Shaping a nanobody against a DUF2922 protein

The starting design is a nanobody that meets its target, a DUF2922 domain-containing protein from Holzapfeliella floricola, through its CDR2 and CDR3 loops. All structures and binding effects here are computed, not measured.

Target: MTNETLTLQLEFKDAEKKTRQLNLEHTKQDLSAELVQQAMNQIVTSHLIDKKGVDAYQSPQAARYIRRTVSDVFAAAKN

Starting design: QVQLVESGGGSVQAGGSLRLSCAASGQTSSILAMGWFRQAPGKEREGVAALFILLGATYYADSVKGRFTVSLDNAKNTVYLQMNSLKPEDTALYYCAAARRPGDGRLRPSEYGYWGQGTQVTVSA

Here is the predicted structure of the unmutated complex.
């Protein structure tokens, strides 16, 4: 049996130039780069400050779909 | 301030469907997530479904996956909850909620800063 998940990962640099990732599930699989970039730019202009006072999503870096598949080599019977 | 107004609650037999609506008004441009919560008598408020507005990412409680669908009408600033295959255990007061932060799959009431007054859903056997 194979379990599969799909995540849209939005990657930013914060105001301290550290990488921040926002993971979204259940989005459409065929979102265009233009739509995703527009959404990331809106997140940037919202100037979301984390609890330490850092602008958490300052600069868009990348967006990617991450497909994760789990295939069991062994699994005990479930009750 | 943001005001949230729910509608669409009511009584239905098990197996039936209802659609809840939540209209948002006021300073809505900074809202990034909207969602639905419910509270049955004697229980804690629990998350039902949520949506990240900008890209339509959706999140559901396990108990409603495959039966409930959350959606957004941007033109009307309105979020919907389509509830199909309703069960008596879905009976609760349903609340619309909104947050100024991106949703990340957490259906925690403490992450939402704006709340509606609730609409009753009653499902009879």
């Amino acid at each position: 049996m194979t379990n599969e998940t799909l995540t849209l990962q939005l990657e930013f640099k914060d105001a301290e130039k550290k990488t921040r990732q926002l993971n979204l599930e259940h989005t459409k699989q065929d979102l265009s780069a233009e739509l995703v970039q527009q959404a990331m730019n809106q997140i940037v202009t919202s100037h979301l400050i984390d609890k330490k006072g850092v602008d958490a999503y300052q600069s868009p870096q990348a967006a990617r779909y991450i497909r994760r598949t789990v295939s069991d080599v062994f699994a005990a019977a479930k009750n | 301030q943001v005001q949230l107004v729910e509608s669409g609650g009511g009584s239905v037999q098990a197996g039936g469907s209802l659609r809840l609506s939540c209209a948002a008004s006021g300073q809505t441009s900074s809202i990034l997530a909207m969602g639905w919560f419910r509270q049955a008598p004697g229980k804690e408020r629990e998350g039902v479904a949520a949506l990240f507005i900008l890209l339509g990412a959706t999140y559901y409680a396990d108990s409603v996956k495959g039966r409930f669908t959350v959606s957004l009408d941007n033109a009307k600033n309105t979020v919907y909850l389509q509830m199909n295959s309703l069960k008596p255990e879905d009976t609760a007061l349903y609340y619309c909620a909104a947050a100024r932060r991106p949703g990340d799959g957490r259906l925690r009431p403490s992450e939402y800063g704006y709340w509606g007054q609730g609409t009753q859903v009653t499902v009879s056997a």

Numbering runs sequentially along each chain and follows no antibody scheme. In the binder's CDR2, F52 rests against target L24, L54 against target Q42 and I43, and L55 against target L10, L24 and A39. Binder T58 makes a backbone hydrogen bond to target H26, and binder Y59 touches target E25. In CDR3, R101 hydrogen-bonds to the backbone of target I49, while P102 sits among target L22, L48 and Y57. Every swap is in the binder and is made on the current lead, initially this design.

1. Q: Does the variant with L55W, A57D, Y59R and P102H bind more tightly or more loosely than the current lead? A: More loosely, by prediction, so the lead stays. Binder L55 and P102 occupy hydrophobic patches in the lead, and the variant cannot be placed reliably. Bulky tryptophan or polar histidine may fit those patches poorly, but no single swap can be blamed.

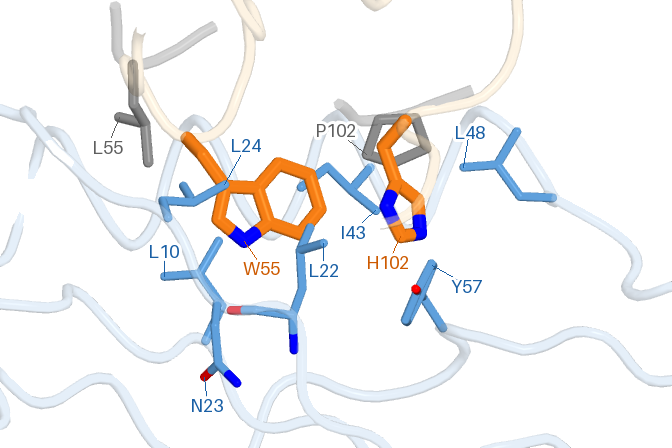
L55W and P102H, laid onto the earlier pose near target L10, L22, L24 and L48, with old side chains gray, new ones orange and target residues blue. Dashes in these pictures mark polar contacts in a single prediction; some don't hold up in repeat predictions, and the text doesn't count them.

2. Q: What does L55I do to the strength of the complex? A: It is predicted to weaken it, and is dropped. Leucine reaches target L10, L24 and A39, whereas isoleucine leaves the binding geometry uncertain. The two are alike in size and hydrophobicity, so shape probably matters: isoleucine branches closer to the backbone.

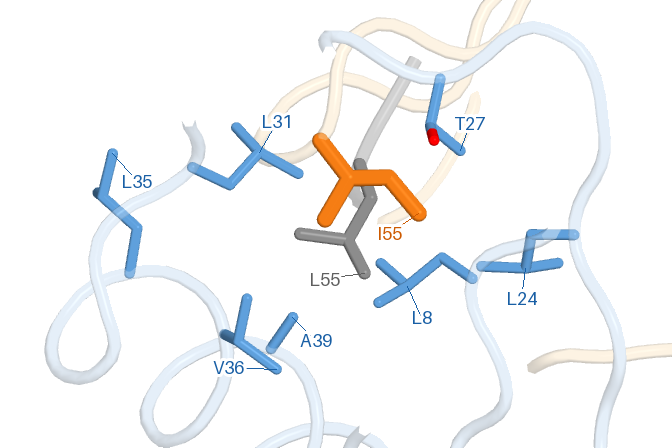
L55I near target L8, L24, L31 and A39.

3. Q: Is it correct that the variant with L55N and A57I outperforms the current lead? A: No, it is predicted to underperform, and the lead stands. No dependable pose emerges. Polar asparagine may suit leucine's hydrophobic site poorly, and isoleucine adds bulk where binder A57 only skims target L24 through T27.

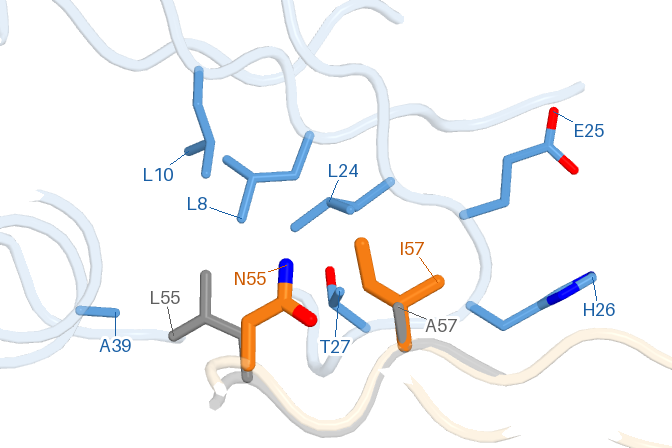
L55N and A57I, laid onto the earlier pose near target L10, L24, H26 and A39.

4. Q: With L55V and P102Y, is binding tighter or looser? A: Far tighter, as modelled, and this variant becomes the current lead. The pose shifts. Binder V55 trades leucine's partners for target L8, T27 and L31, and its backbone hydrogen-bonds with that of target K28. Binder Y102 keeps proline's partners, adding target I43 and a backbone hydrogen bond to target S46. Binder L32 now meets target Q42, binder F52 reaches target A39, and binder L54 exchanges target I43 for Q38. A smaller side chain in one loop and a broad ring in the other may seat the binder better, though their contributions are not separated.

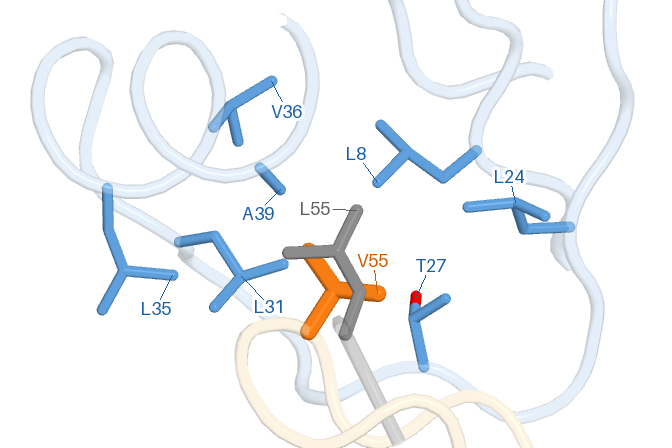
L55V near target L8, L24, T27 and L31.

5. Q: What do V55L and R101L do to the complex? A: They greatly weaken it in the prediction, and neither is kept. Binder L55 contacts target L24, L31, V36 and A39 but lacks valine's bond to target K28. Binder L101 still touches target S46, but its side chain cannot donate arginine's hydrogen bond to that residue's backbone. Binder Y102 also loses target I43 and its bond to S46, and binder F52 loses target A39. Both loops appear less well anchored.

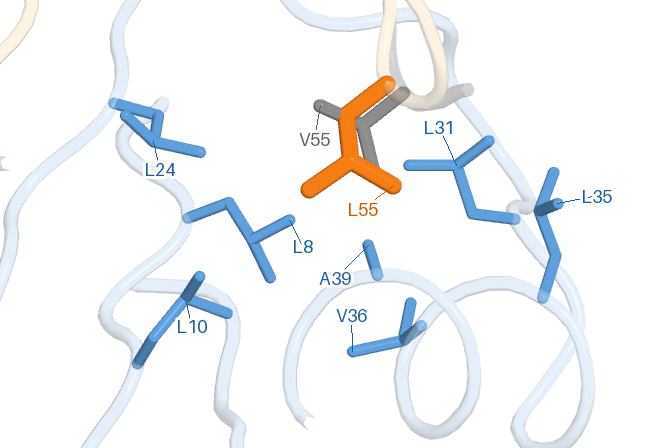
V55L near target L24, L31, V36 and A39.

6. Q: Does the variant with I53S and R106P outperform the current lead? A: No, its computed binding is far worse, so the lead stays. Binder I53 only grazes target K28, as binder R106 does target L22 and L24, yet the variant has no trustworthy pose. Such faint contacts explain little; proline's restricted backbone might distort CDR3, or serine might unsettle CDR2.

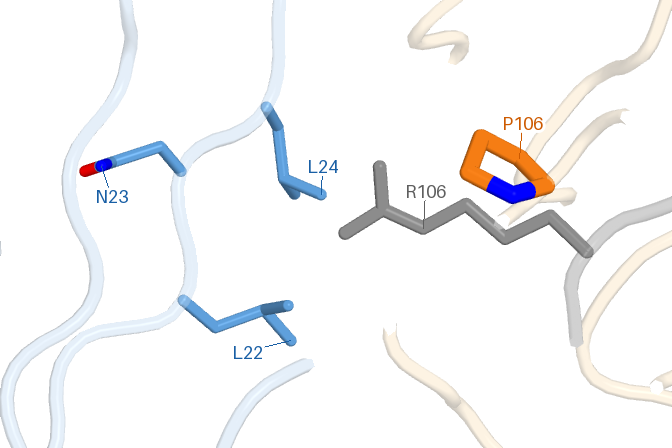
R106P near target L22, N23 and L24.

7. Q: Would you expect R106G to bind more tightly or more loosely than the current lead? A: Far more loosely, the prediction says, and it is set aside. Arginine's light touch on target L22 and L24 hardly accounts for this, and the variant's placement is uncertain. Glycine may make CDR3 too flexible to hold its binding shape.

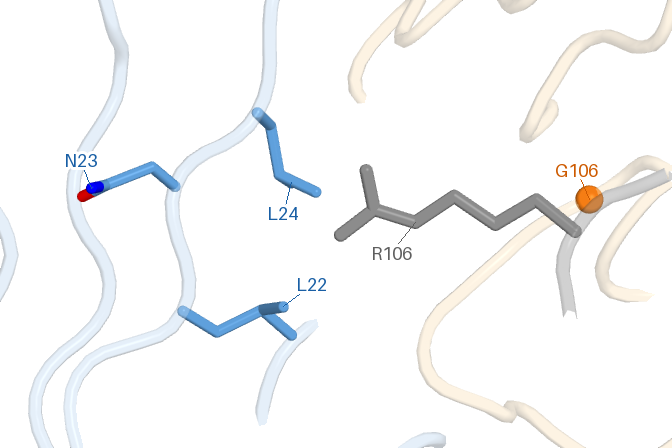
R106G, laid onto the earlier pose near target L22, N23 and L24.

8. Q: What does R106Q do to the strength of the complex? A: It is predicted to strengthen it, and joins the current lead. Arginine brushes the target, while glutamine makes no lasting contact. Elsewhere, binder T58 gains a hydrogen bond to target H26, binder L54 trades target Q42 for L35, and binder V55 loses target T27. The benefit seems indirect: glutamine removes a charge without the unusual backbone behavior of glycine or proline.

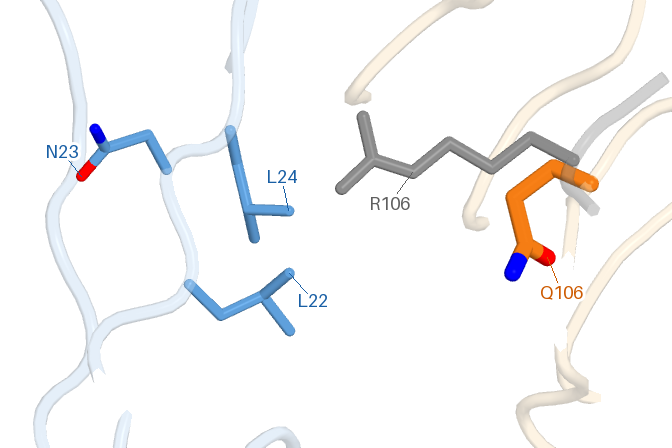
R106Q near target L22, N23 and L24.

9. Q: Is it fair to say that Y102L outperforms the current lead? A: No, it is predicted to fall far short, so tyrosine stays. Tyrosine lies against target L22 and I43 and bonds through its backbone to target S46; leucine yields no reliable pose. Hydrophobicity alone seems insufficient here, and the ring's reach and flat surface probably matter.

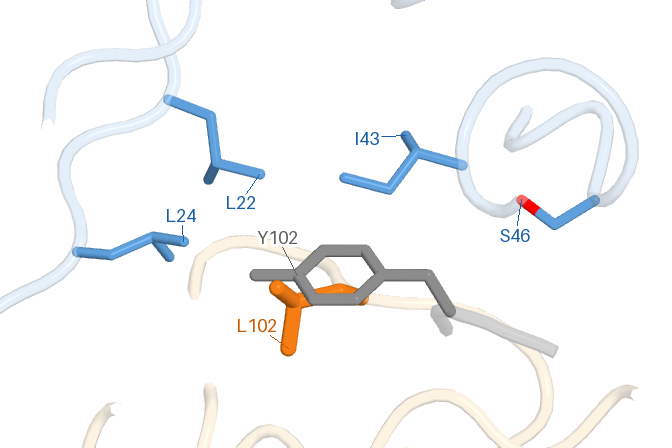
Y102L near target L22, L24, I43 and S46.

10. Q: Do F52D, L54F, T58W and Y102E together make binding tighter or looser? A: Far looser, as computed, and all are dropped. The variant cannot be positioned with confidence. Acids replace rings that cover target L22, L24, A39 and I43, where burying charge would likely be costly. Added bulk at binder 54 and 58 may also contribute.

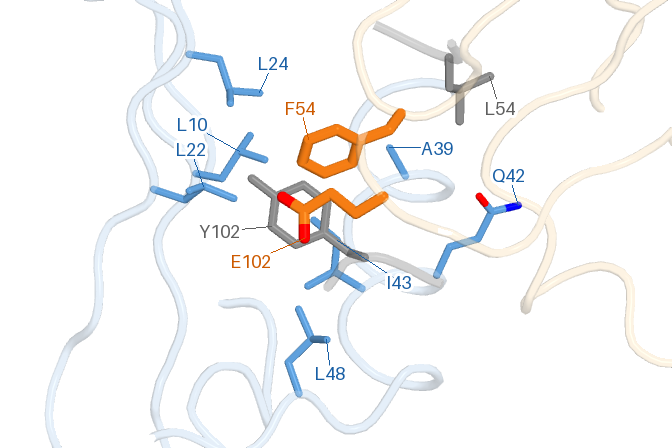
L54F and Y102E near target L22, A39, Q42 and I43.

11. Q: How does L54K affect the strength of the complex? A: It sharply weakens predicted binding, and the lead is unchanged. Leucine lies along the target helix at L35, Q38 and A39, while lysine gives no settled arrangement. Its charged tip probably suits this largely nonpolar contact poorly.

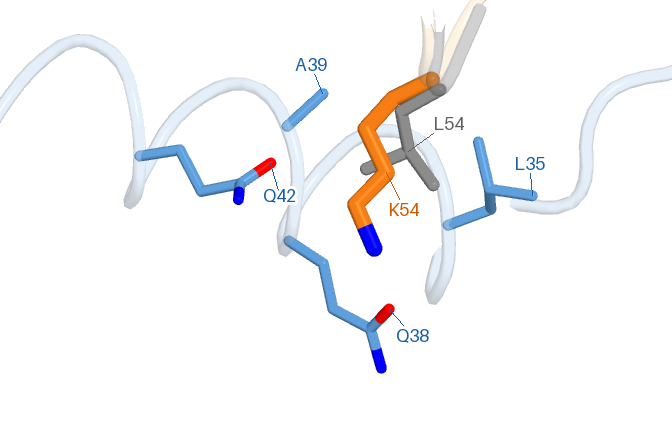
L54K near target L35, Q38, A39 and Q42.

12. Q: Does the variant with L32I, A33V, L54I and Q106M outperform the current lead? A: Yes, it is predicted to bind better, and it takes the lead. Binder I32 keeps target Q42, and binder I54 keeps target L35, Q38 and A39. Binder positions 33 and 106 make no persistent contact before or after. The gains lie elsewhere: binder V55, A57 and Y102 pick up target T27, L24 and L48, respectively. The swaps may jointly refine how the loops sit.

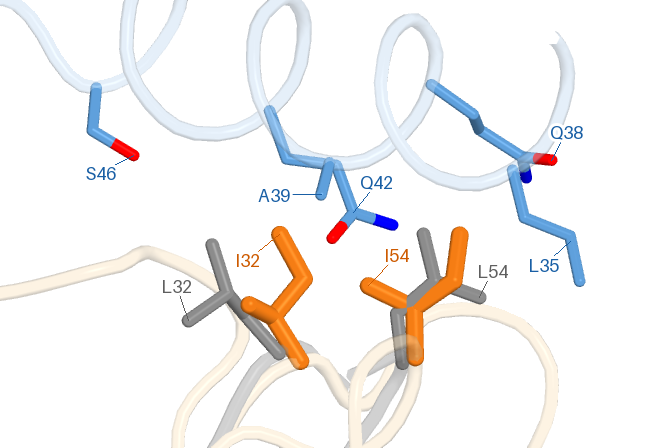
L54I and L32I near target L35, Q38, A39 and Q42.

13. Q: Does the variant with I32W and A57V hold the target more tightly or more loosely? A: Far more loosely, by prediction, so neither swap is kept. In the lead, binder I32 meets target Q42 and binder A57 meets target L24; the variant's contacts are uncertain. Both swaps enlarge residues already touching the target, so crowding is plausible.

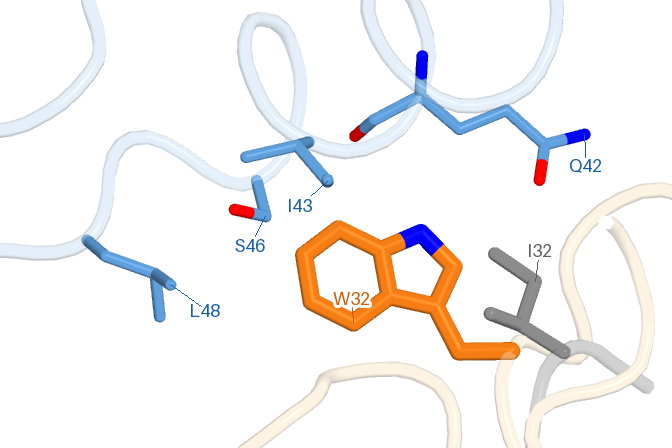
I32W near target Q42, I43, S46 and L48.

14. Q: What do I53V and R100L do to the strength of the complex? A: Nothing notable is predicted, and the lead stays. Binder position 53 gives up a marginal contact with target K28, and binder position 100 engages the target with neither side chain. Both seem peripheral to binding.

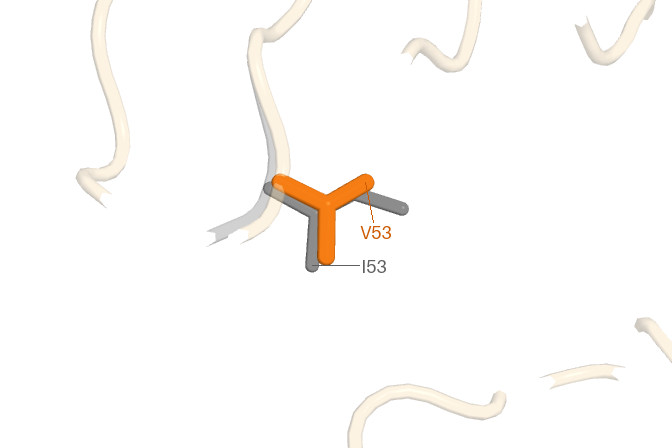
I53V, with no target residue close enough to draw.

15. Q: Is it correct that the variant with I53V and G113A outperforms the current lead? A: No, modelled binding is on par, and the lead stands. Binder V53 grazes target K28 as isoleucine does, and binder position 113 remains without a stable contact. Binder V55 loses target L8 at no evident net cost.

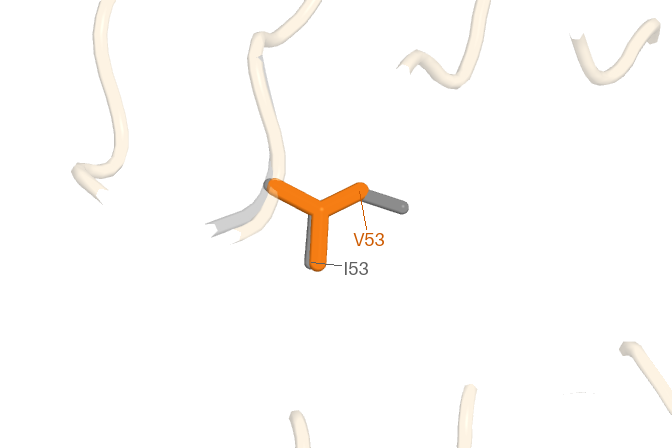
I53V in close-up, with no target residue in drawing range.

16. Q: With S30R and G113A, is binding tighter or looser? A: Neither; it is expected to be about the same, so the lead is retained. Neither position holds a target contact before or after, which probably explains why even an added charge matters little.

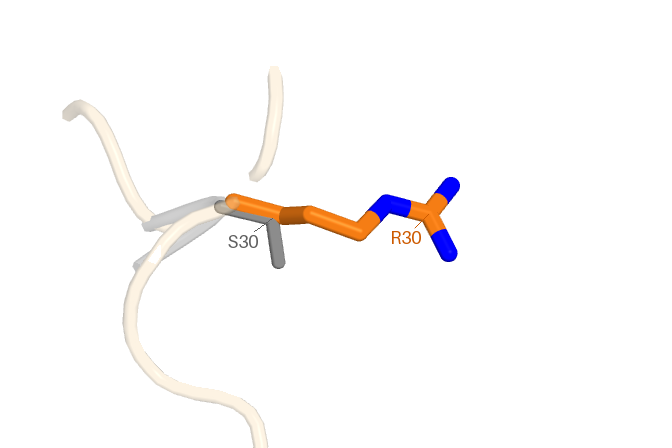
S30R, with no target residue near enough to show.

17. Q: What do F52L and G56H do to the complex? A: They are predicted to weaken it greatly, and both are dropped. Binder F52 spans target L24, A39 and I43, whereas leucine merely brushes L24. Binder H56 leans on target K28, where glycine only skims target H26 through K28. Losing the ring is the likelier cause, though replacing glycine may also strain the loop.

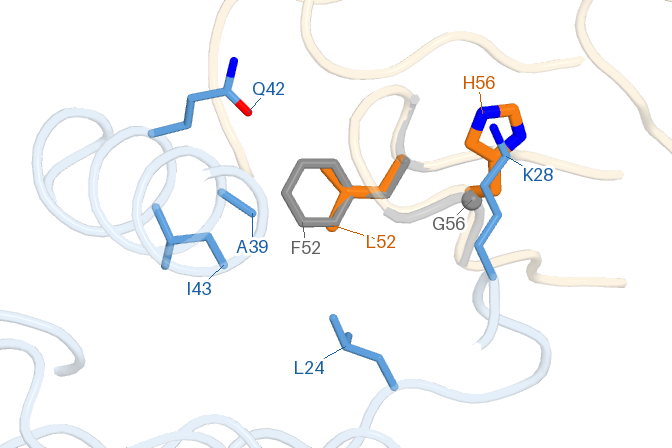
F52L and G56H near target L24, K28, A39 and I43.

The best design overall is variant 12, predicted to bind far better than the start, with a confidently modelled interface. It carries L32I, A33V, L54I, L55V, P102Y and R106M relative to the starting design.

Final design: QVQLVESGGGSVQAGGSLRLSCAASGQTSSIIVMGWFRQAPGKEREGVAALFIIVGATYYADSVKGRFTVSLDNAKNTVYLQMNSLKPEDTALYYCAAARRYGDGMLRPSEYGYWGQGTQVTVSA

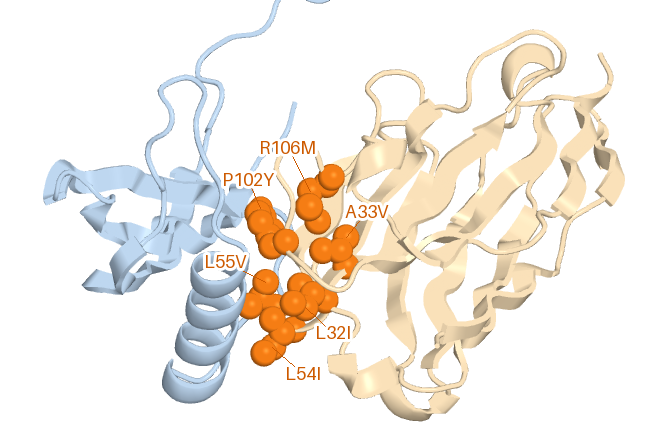
The final complex, with the target pale blue, the binder pale orange and side chains that differ from the start as orange spheres.

What does this target want from a binder? The predictions favor aromatic rings at binder 52 and 102, with phenylalanine covering target L24, A39 and I43, and tyrosine covering target L22, I43 and L48. They favor leucine or isoleucine at binder 32 and 54, against the target helix. Alongside Y102, they favor compact valine at binder 55, facing target L8, T27 and L31, while small alanine at binder 57 fits against target L24.

Hydrogen bonds frame this hydrophobic surface: binder V55 and T58 engage the target loop at E25, H26 and K28, and binder R101 and Y102 engage target S46. At binder 106, glutamine or methionine serves without steady contact.

The predictions disfavor leucine in place of either ring, charge on the hydrophobic contacts, extra bulk at binder 32 or 57, and glycine or proline at binder 106. Of these warnings, only Y102L, L54K and R106G rest on single swaps. The swaps tried at binder 30, 100 and 113, away from the contact surface, bring no predicted gain.